# Side-chain changes in a nanobody against an isoprenyl transferase

Target, an Actinomycetes isoprenyl transferase: MIPSVPTVPEERAPGPRPGPDAGPPRIPGGRLPGHVAVVLDGNGRWASGRGLPRTEGHRAGAKAVLDTVEGALQLGLRHLSLFAFSTENWRRDPAEVGEVLRLINGFATDHGDWLHGRGVRVTWSGGRGRMGARLLGDLDELQTRTAANTALEMTVWLDYGARDELWRAARELARQSAEGRLDPADIDAPTFARQLYRPDLPDVDLFIRTSGEQRLSNFLLWQSAYAELLFTETLWPDFGRHDLWAAAVAYSRRERRFGGH

Starting nanobody (VHH): QVQLAESGGGLVQPGGSLRLSCSASGGWNTITIMGWYRQAPGKQRELVASIEMLLRGDTNYADSVKGRFTISRDNVEKRVYLEMNNLKPEDTAVYYCNADYLLVDYWGQGTQVTVSS

Here is the predicted structure of the unmutated complex.
């Protein structure tokens, strides 16, 4: 007989509805996206729809990151980029900005051991000038600790704006030319791309945005020039491994169309 | 689990029109392809039309129905439709809704379409 300890109500929310296959779909390796980029949108809407503070939406969104990373590992993805904090996010209410940054910091310290143990190489990219020393120190420590990991590279984009990245690249090329180290006639796409934050990352193959907005919002513009775009109505806290897997299945079945004609 | 229900079949004269509807419960935002298949008496089930659900919404049609049938979706009502125009006797079949969810096929119960004078 089951004990009378506080039991969860008998009706079950959307949790354990196992599908016909509890593991990832079998996608041939050549058909997987090599680099998946995600704009994590909808935390606020998720919270307000539940009568909760926006900070609870951000907390739920952090948990969705863990499930998404697990899904990426199980699927065998190589690169995952997460848009965690944009240059435009500084315009939000300062209390909310502070809470988001504290949650990012706490995620790194609270889940770093799990990420490292799963073989995730964690890197971060973006502006350093406005980020606090403690946050940068904790992110740099995690990046260093995970540097040899090979199961998945997860890049966290912080204080990042693609337009800023692009005009900073242009400024650097102009400086090199003015110093006589570069002939402007020799500038081409590879030369330009080497000036971006992460020239080592492959271009984005699959760009996912949650919460129904159908725009790039200044994330990885150069890198996504040929990406497949997936805009889902799912709010980020409700996004998980099954959503990632469905996106990868859709990507694997696409008929490519090149930009000519 | 994905569950599919068809409606809209019936008896129609040659040249007439019908609209089939398929509702999906469970998994709408993670279904990758939805489509319609048909099976005439004594024949194999064959693809009629399909629509990609997550990326560009590309459609595909059997040659025998191009220009006469149109597949579409309604994300608000969570339905896929097959508009069938200029129906011919050879279109007579049971029509089945299909959904691909994580590379597993799910099927409706089917709805009969009969085209006869």
């Amino acid at each position: 007989m089951i004990p009378s300890v506080p039991t969860v109500p008998e009706e079950r929310a959307p949790g354990p509805r196992p599908g016909p296959d509890a593991g990832p779909p079998r996608i041939p390796g050549g058909r997987l996206p090599g680099h998946v980029a995600v704009v994590l949108d909808g935390n606020g809407r998720w919270a307000s729809g539940r009568g909760l503070p926006r900070t609870e939406g951000h907390r739920a969104g952090a948990k969705a990151v863990l499930d998404t990373v697990e899904g990426a590992l199980q699927l065998g993805l190589r690169h995952l980029s997460l848009f965690a904090f944009s240059t435009e996010n500084w315009r939000r209410d300062p209390a909310e900005v502070g809470e988001v940054l504290r949650l990012i910091n706490g995620f790194a310290t609270d889940h770093g051991d799990w990420l490292h143990g799963r073989g995730v190489r964690v890197t971060w990219s973006g502006g350093r000038g406005r980020m606090g020393a403690r946050l940068l120190g904790d992110l740099d420590e995690l990046q260093t600790r995970t540097a040899a990991n090979t199961a998945l590279e997860m890049t966290v984009w912080l204080d990042y704006g693609a337009r800023d990245e692009l005009w900073r690249a242009a400024r650097e090329l102009a400086r090199q030319s003015a110093e006589g180290r570069l002939d402007p006639a020799d500038i081409d796409a590879p030369t330009f791309a080497r000036q971006l934050y992460r020239p080592d990352l492959p271009d984005v193959d699959l760009f996912i945005r949650t919460s129904g907005e159908q725009r790039l919002s200044n994330f990885l513009l150069w890198q996504s020039a040929y990406a497949e775009l997936l805009f889902t109505e799912t709010l980020w806290p409700d996004f998980g491994r099954h959503d990632l897997w469905a996106a990868a299945v859709a990507y694997s079945r696409r008929e490519r169309r090149f930009g000519g004609h | 689990q994905v569950q599919l229900a068809e409606s809209g079949g019936g008896l129609v004269q040659p040249g007439g029109s019908l609209r089939l509807s398929c509702s999906a419960s469970g998994g709408w935002n993670t279904i990758t392809i939805m489509g319609w298949y048909r099976q005439a008496p004594g024949k194999q089930r064959e693809l009629v039309a399909s629509i990609e659900m997550l990326l560009r919404g590309d459609t595909n049609y059997a040659d025998s129905v191009k220009g006469r049938f149109t597949i579409s979706r309604d994300n608000v009502e969570k339905r896929v439709y097959l508009e069938m125009n200029n129906l011919k006797p050879e279109d007579t079949a049971v029509y089945y809704c299909n959904a691909d969810y994580l590379l597993v096929d799910y099927w409706g119960q089917g709805t009969q379409v009969t085209v006869s004078s």

The site centred on the target's helical stretch from H242 to R253, with strand residues L206, E228, L229 and L230 and several loops alongside. Residues are numbered sequentially along each chain, without an antibody numbering scheme.

At the start, the binder's CDR1 lay along the helix, CDR2 reached the target's L230, A250 and E228, and CDR3 met W245, V249, R253 and the loop residue P25. All structures and binding effects here were computed and would need testing at the bench. Each variant was made from, and compared with, the best design so far, called the template.

## Variant 1: R56->V + L102->P + Y106->F

The binder's R56, in CDR2, formed a salt bridge with the target's E228. In CDR3, L102 rested against the target's W245 and A246, while Y106 had no consistent partner.

Predicted binding was greatly reduced, and the variant could not be placed reliably on the target. Proline shortens the hydrophobic side chain and constrains the backbone, so it may have distorted CDR3, but the three changes could not be separated.

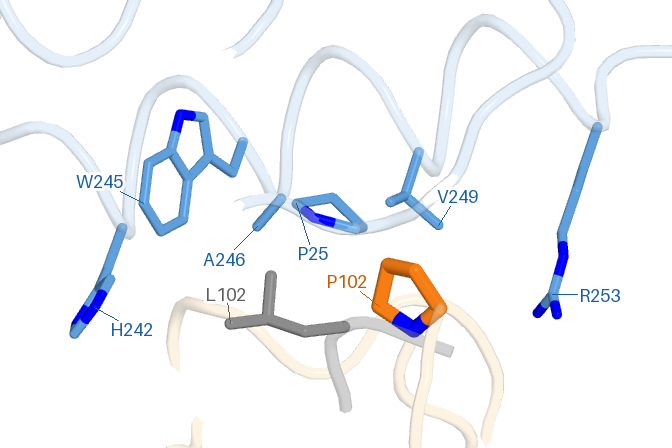
L102->P is shown near the target's W245, A246 and V249, with the variant laid onto the earlier pose, the old side chain gray, the new one orange and target residues blue. Dashes in these pictures mark polar contacts in a single prediction; the description keeps to bonds found in a majority of the models.

## Variant 2: L54->M

L54, in CDR2, sat on a nonpolar patch formed by the target's L230, A246 and A250.

The change left predicted binding essentially unchanged, and the starting design remained the template. Methionine covered the same patch, which seemed to accept either hydrophobic chain. The salt bridge from the binder's R56 to E228 disappeared at no evident net cost.

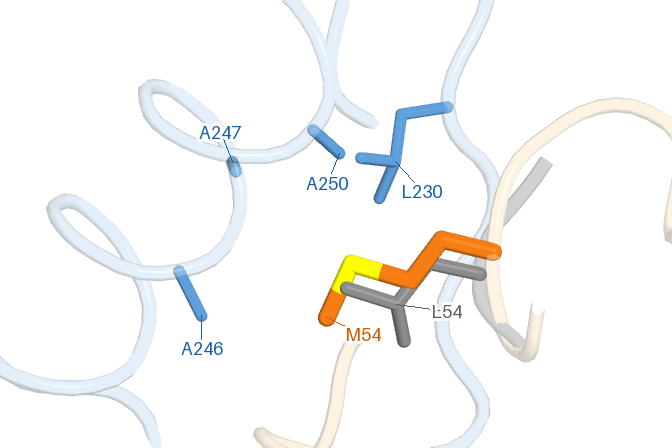
L54->M is shown with the target's L230, A246, A247 and A250, the old binder laid onto the new pose.

## Variant 3: Y101->R

Y101, in CDR3, only grazed the target's H242.

Predicted binding improved, and this variant became the template. R101 formed a hydrogen bond to H242, probably helped by arginine's long, flexible reach. The binder also repositioned: its T30 met H242 and its D105 paired with the target's R12, while the bridge from R56 to E228 was lost. The gain may have reflected this rearrangement as well as the new bond.

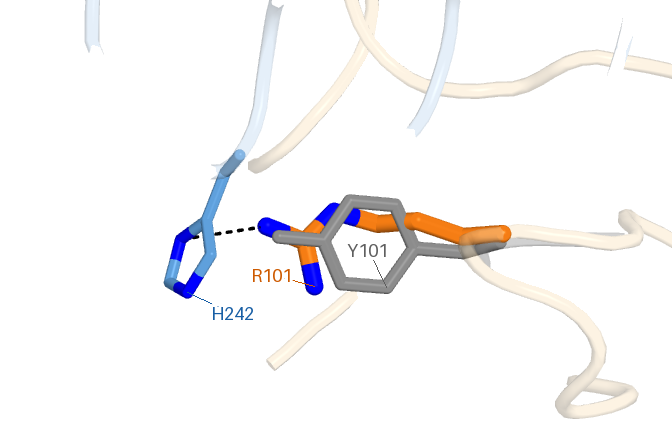
Y101->R is shown beside the target's H242, with the old binder laid onto the new pose.

## Variant 4: L54->M + L55->F + D100->E

In CDR2, L54 touched the target's L230, A246 and A250, and L55 touched L230, A250 and R254. In CDR3, D100 formed salt bridges with the target's R12 and R253.

Together the changes improved predicted binding, and all three were carried into the new template. M54 kept the leucine's partners. F55 kept its own and extended to the target's L206, E228, L229 and Y251, bridging strand and helix. E100 retained only the bridge to R253. As the binder moved, its T32 lost a hydrogen bond to R253 and its D105 parted from R12.

The broad aromatic ring was a plausible source of the gain, particularly as L54->M had been neutral earlier, but its share could not be separated from the others.

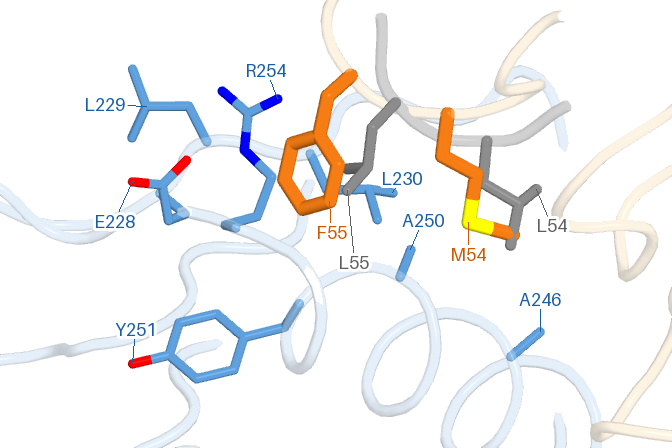
L55->F and L54->M are shown among the target's E228, L229, L230, A246, A250, Y251 and R254.

## Variant 5: N29->S

N29, in CDR1, was hydrogen-bonded to the target's loop residue T234.

There was no appreciable change in predicted binding, and the template was kept. In an adjusted pose, S29 bonded to the target's D243 instead. One polar contact apparently stood in for the other.

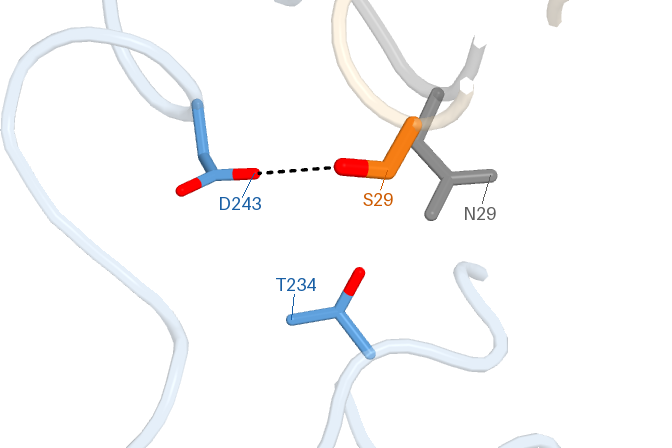
N29->S is shown with the target's T234 and D243.

## Variant 6: T30->S + R56->N + Y106->V

The binder's T30, in CDR1, lay against the target's H242, D243 and A246. Neither R56 nor Y106 had a lasting target contact in this template.

This combination sharply reduced predicted binding. The binder moved, S30 retained only H242, N56 brushed R254, and V106 stayed clear of the target. Losing threonine's methyl group may have loosened the fit against the helix, although replacing Y106 could also have altered the support for CDR3.

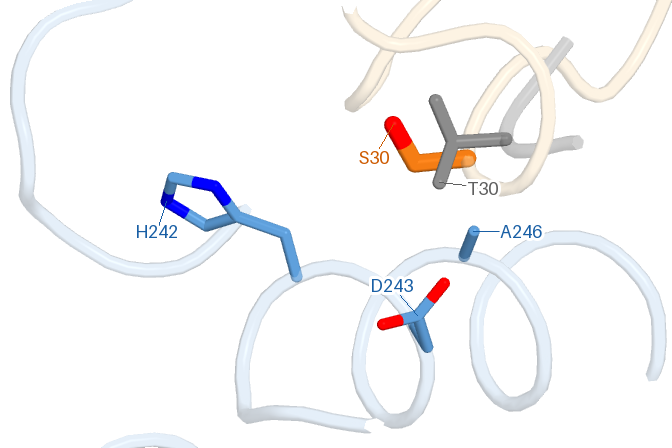
T30->S is shown with the target's H242, D243 and A246.

## Variant 7: L102->I

L102, in CDR3, nestled against the target's H242, W245 and A246.

With isoleucine, predicted binding was reduced. I102 kept those partners and added P25 in a displaced pose, so the contacts did not explain the loss. Isoleucine branches closer to the backbone than leucine, which may have suited this loop or surface less well.

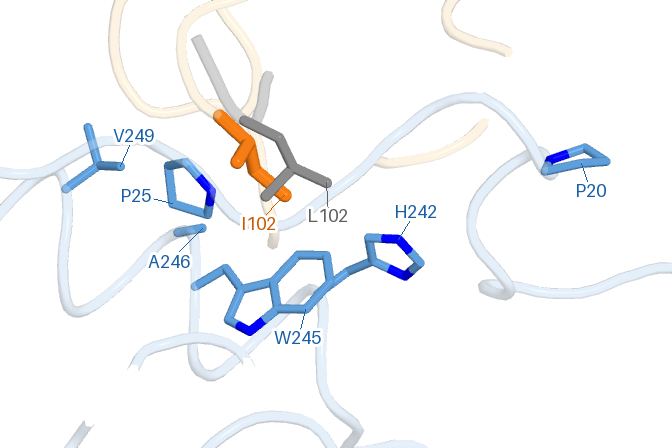
L102->I is shown among the target's P20, P25, H242, W245, A246 and V249.

## Variant 8: L103->D

L103, in CDR3, made nonpolar contacts with the target's P25 and V249.

The result was reduced predicted binding. The binder shifted, and D103 kept P25 and hydrogen-bonded to the backbone of the target's R26, but lost V249. The new bond probably did not repay the lost packing and the cost of placing a charge beside nonpolar residues.

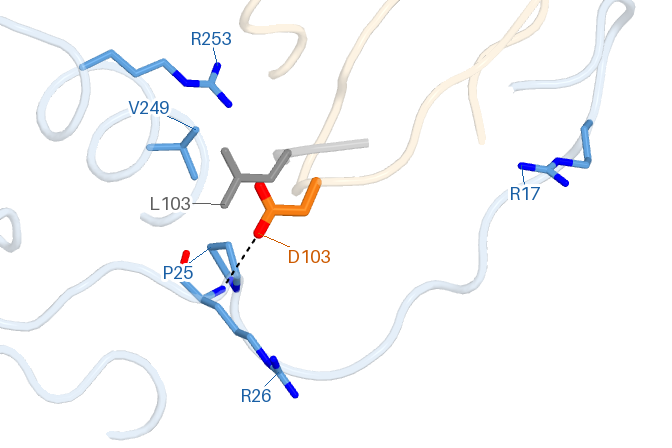
L103->D is shown near the target's R17, P25, R26, V249 and R253.

## Variant 9: F55->K

F55, in CDR2, occupied the space lined by the target's L206, E228, L229, L230, A250, Y251 and R254.

Predicted binding was severely reduced, and no dependable binding arrangement emerged. Although E228 offered a possible partner, lysine would bring a positive charge near several leucines and R254, and its thin chain would be a poor substitute for a flat ring.

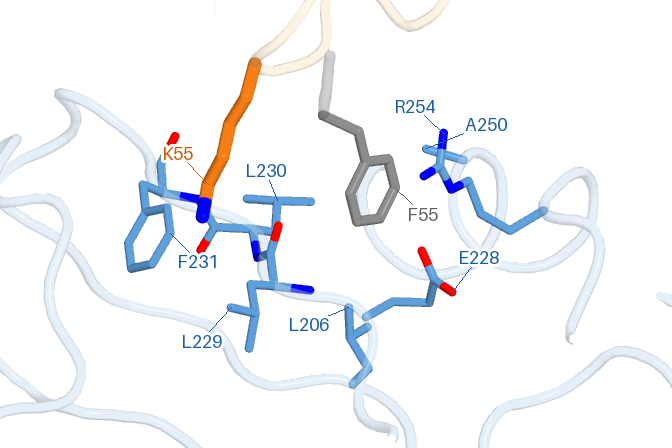
F55->K is shown near the target's L206, E228, L230 and R254, with the variant laid onto the earlier pose.

## Variant 10: F55->A

This change removed the ring that linked the target's strand residues, including L206 and L230, to A250 and Y251 on the helix.

A large reduction in predicted binding followed. The binder changed position, and A55 made only a glancing contact with R254. Alanine introduced no charge, so the loss suggested that filling this space mattered in its own right.

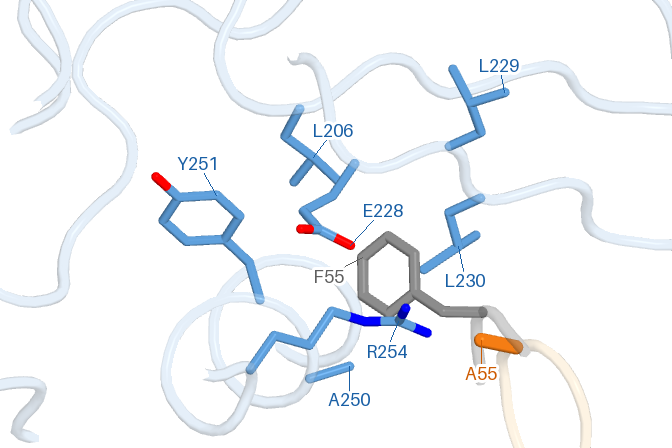
F55->A is shown with the target's L206, E228, L229, L230, A250, Y251 and R254.

## Variant 11: I33->Q + F55->K + R101->T

The binder's I33, in CDR1, lightly touched the target's R253. F55 sat between strand and helix, and R101 was hydrogen-bonded to the target's H242.

Predicted binding was greatly reduced, leaving no trustworthy pose to inspect. F55->K had done as much alone, so the result said little about the other two changes.

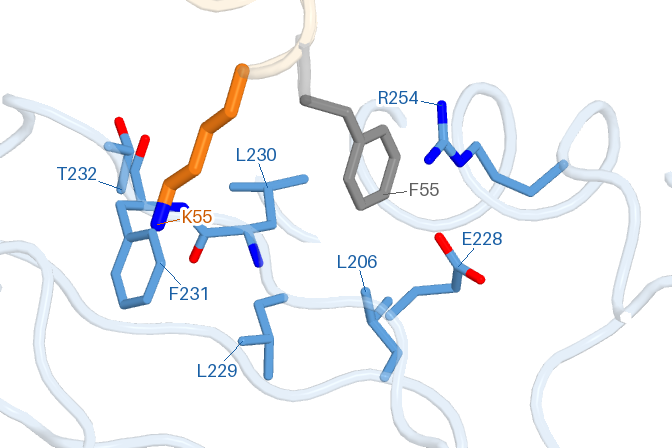
F55->K is shown near the target's L206, E228, L230, F231 and R254, with this variant laid onto the earlier pose.

## Variant 12: R101->Y

This change restored the starting tyrosine in place of the arginine bonded to the target's H242.

The reversion reduced predicted binding. Y101 lay against the target's P18, and the binder's Y106 gained packing and a backbone hydrogen bond with P16. However, both position 101 and T30 lost H242. As in variant 3, engaging that histidine went with the better prediction, and the added loop contacts apparently did not compensate.

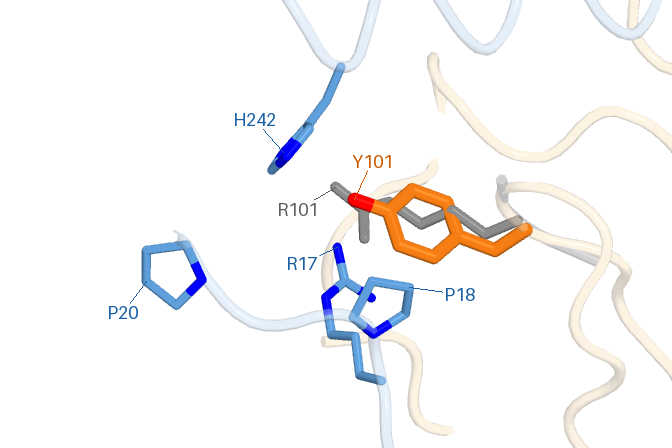
R101->Y is shown with the target's R17, P18, P20 and H242.

## Variant 13: R56->N

R56, in CDR2, had no persistent target partner in the template.

Predicted binding stayed about the same, and the change was not retained. N56 skimmed the target's R254 in an altered pose. The arginine therefore seemed dispensable, which pointed to T30->S, Y106->V or a combined effect as the cause of the loss in variant 6.

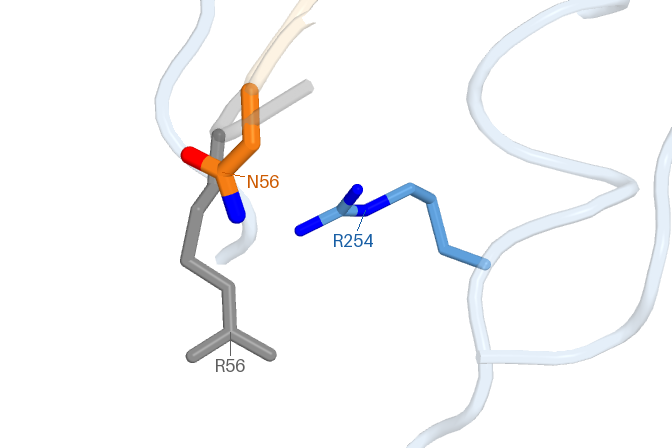
R56->N is shown beside the target's R254.

## Variant 14: T32->Q + E52->R + F55->W

The binder's T32, in CDR1, contacted the target's A246 and V249. In CDR2, E52 just reached the target's R254, and F55 filled the space beside L230 and Y251.

These changes reduced predicted binding drastically, and the complex could not be modelled with confidence. Glutamine might have crowded the helix, arginine might have repelled R254, and tryptophan might have been too large. None was tested alone.

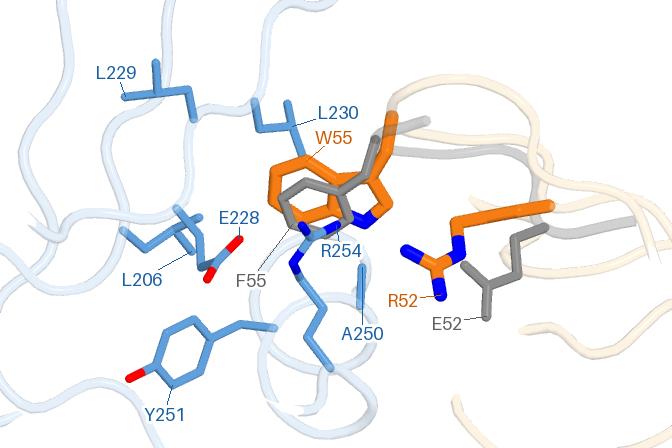
F55->W and E52->R are shown with the target's L206, E228, L230, A250, Y251 and R254.

## Variant 15: N29->S + M34->V + L103->G

In CDR1, N29 bonded to the target's T234, while M34 made no regular target contact. In CDR3, L103 covered the target's P25 and V249.

Predicted binding was reduced. In the resulting pose, S29 only skirted T234 and D243, V34 remained out of contact, and G103 had just a faint contact with P25. Since N29->S had been tolerated alone, losing the leucine side chain was a likely cause, though M34->V could have affected the nanobody's own packing.

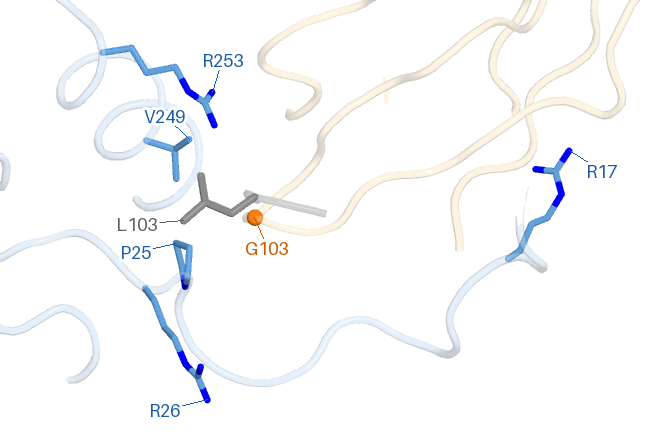
L103->G is shown near the target's R17, P25, R26, V249 and R253.

## Variant 16: V104->T

V104, in CDR3, leaned on the target's loop residue R17.

The change had little effect on predicted binding, so the template stood. T104 touched R17 more lightly, while repositioning brought the binder's R45, L103 and D105 against the target's P14, R26 and R12, respectively. Threonine is similar in shape to valine, and these contacts may have offset any small loss.

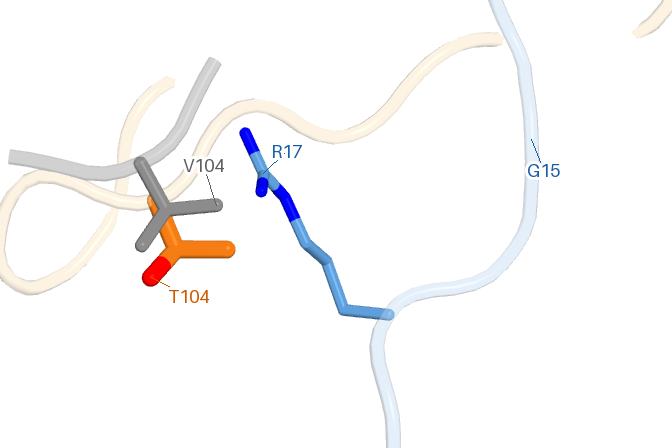
V104->T is shown with the target's G15 and R17.

## Variant 17: L103->Q

The binder's L103 lay between the target's P25 and V249.

Predicted binding was effectively unchanged, and leucine was kept. With some movement of the binder, Q103 preserved both contacts, touched the target's R26 and hydrogen-bonded to its backbone. Unlike aspartate or glycine, glutamine still reached V249. This suggested that an uncharged side chain of sufficient length mattered more than strict hydrophobicity.

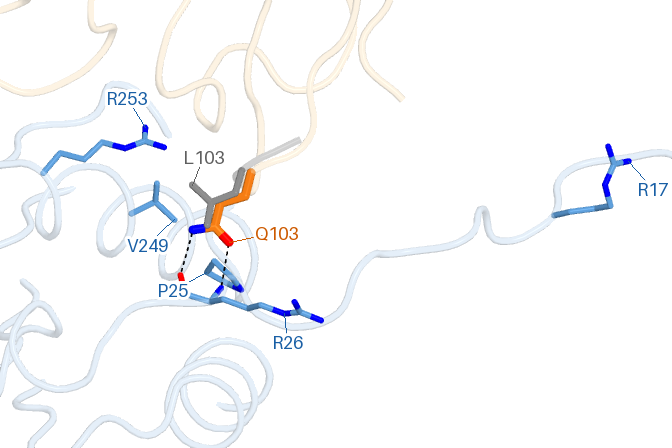
L103->Q is shown near the target's R17, P25, R26, V249 and R253.

## The final design

The best design was variant 4, carrying L54->M + L55->F + D100->E + Y101->R. Its predicted binding was greatly improved over the start, and its interface was modelled with confidence.

Final nanobody: QVQLAESGGGLVQPGGSLRLSCSASGGWNTITIMGWYRQAPGKQRELVASIEMMFRGDTNYADSVKGRFTISRDNVEKRVYLEMNNLKPEDTAVYYCNAERLLVDYWGQGTQVTVSS

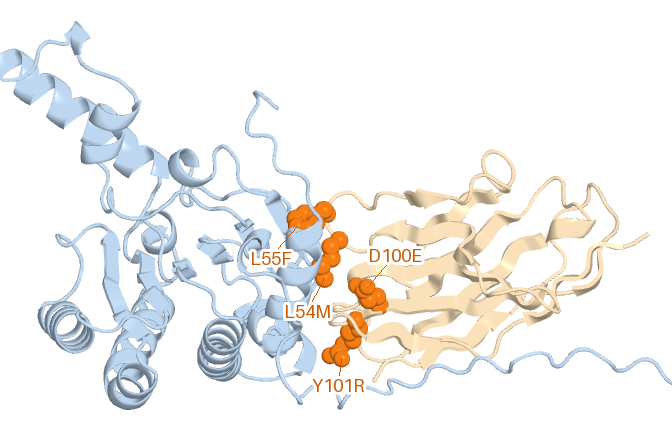
The whole final complex is shown with the target pale blue, the binder pale orange and the side chains that differ from the start as orange spheres.

## What the predictions favored against this target

The predictions favored a binder that covered the helix from H242 to R253 and reached the neighbouring strand residues. Binder position 55 was the most sensitive one tested alone: phenylalanine fitted among the target's L206, L230, A250 and Y251, whereas alanine and lysine were very costly. Position 54 accepted leucine or methionine against L230, A246 and A250.

In CDR3, the predictions favored arginine over tyrosine at 101, bonded to the target's H242, and leucine over isoleucine at 102, against W245. Position 103 suited an uncharged chain long enough to reach V249, either leucine or glutamine. The final design also paired E100 with the target's R253 and set T30 and T32 against the helix, though their individual contributions were not isolated. Binder positions 29, 56 and 104 tolerated the polar replacements tried singly.

The changes to avoid, on these predictions, were a small or positively charged residue at 55, isoleucine at 102 and aspartate at 103. Proline at 102, glycine at 103, serine at 30 and tryptophan at 55 were suspect, but appeared only alongside other changes. Additional contacts with the target's early loops did not by themselves improve predicted binding.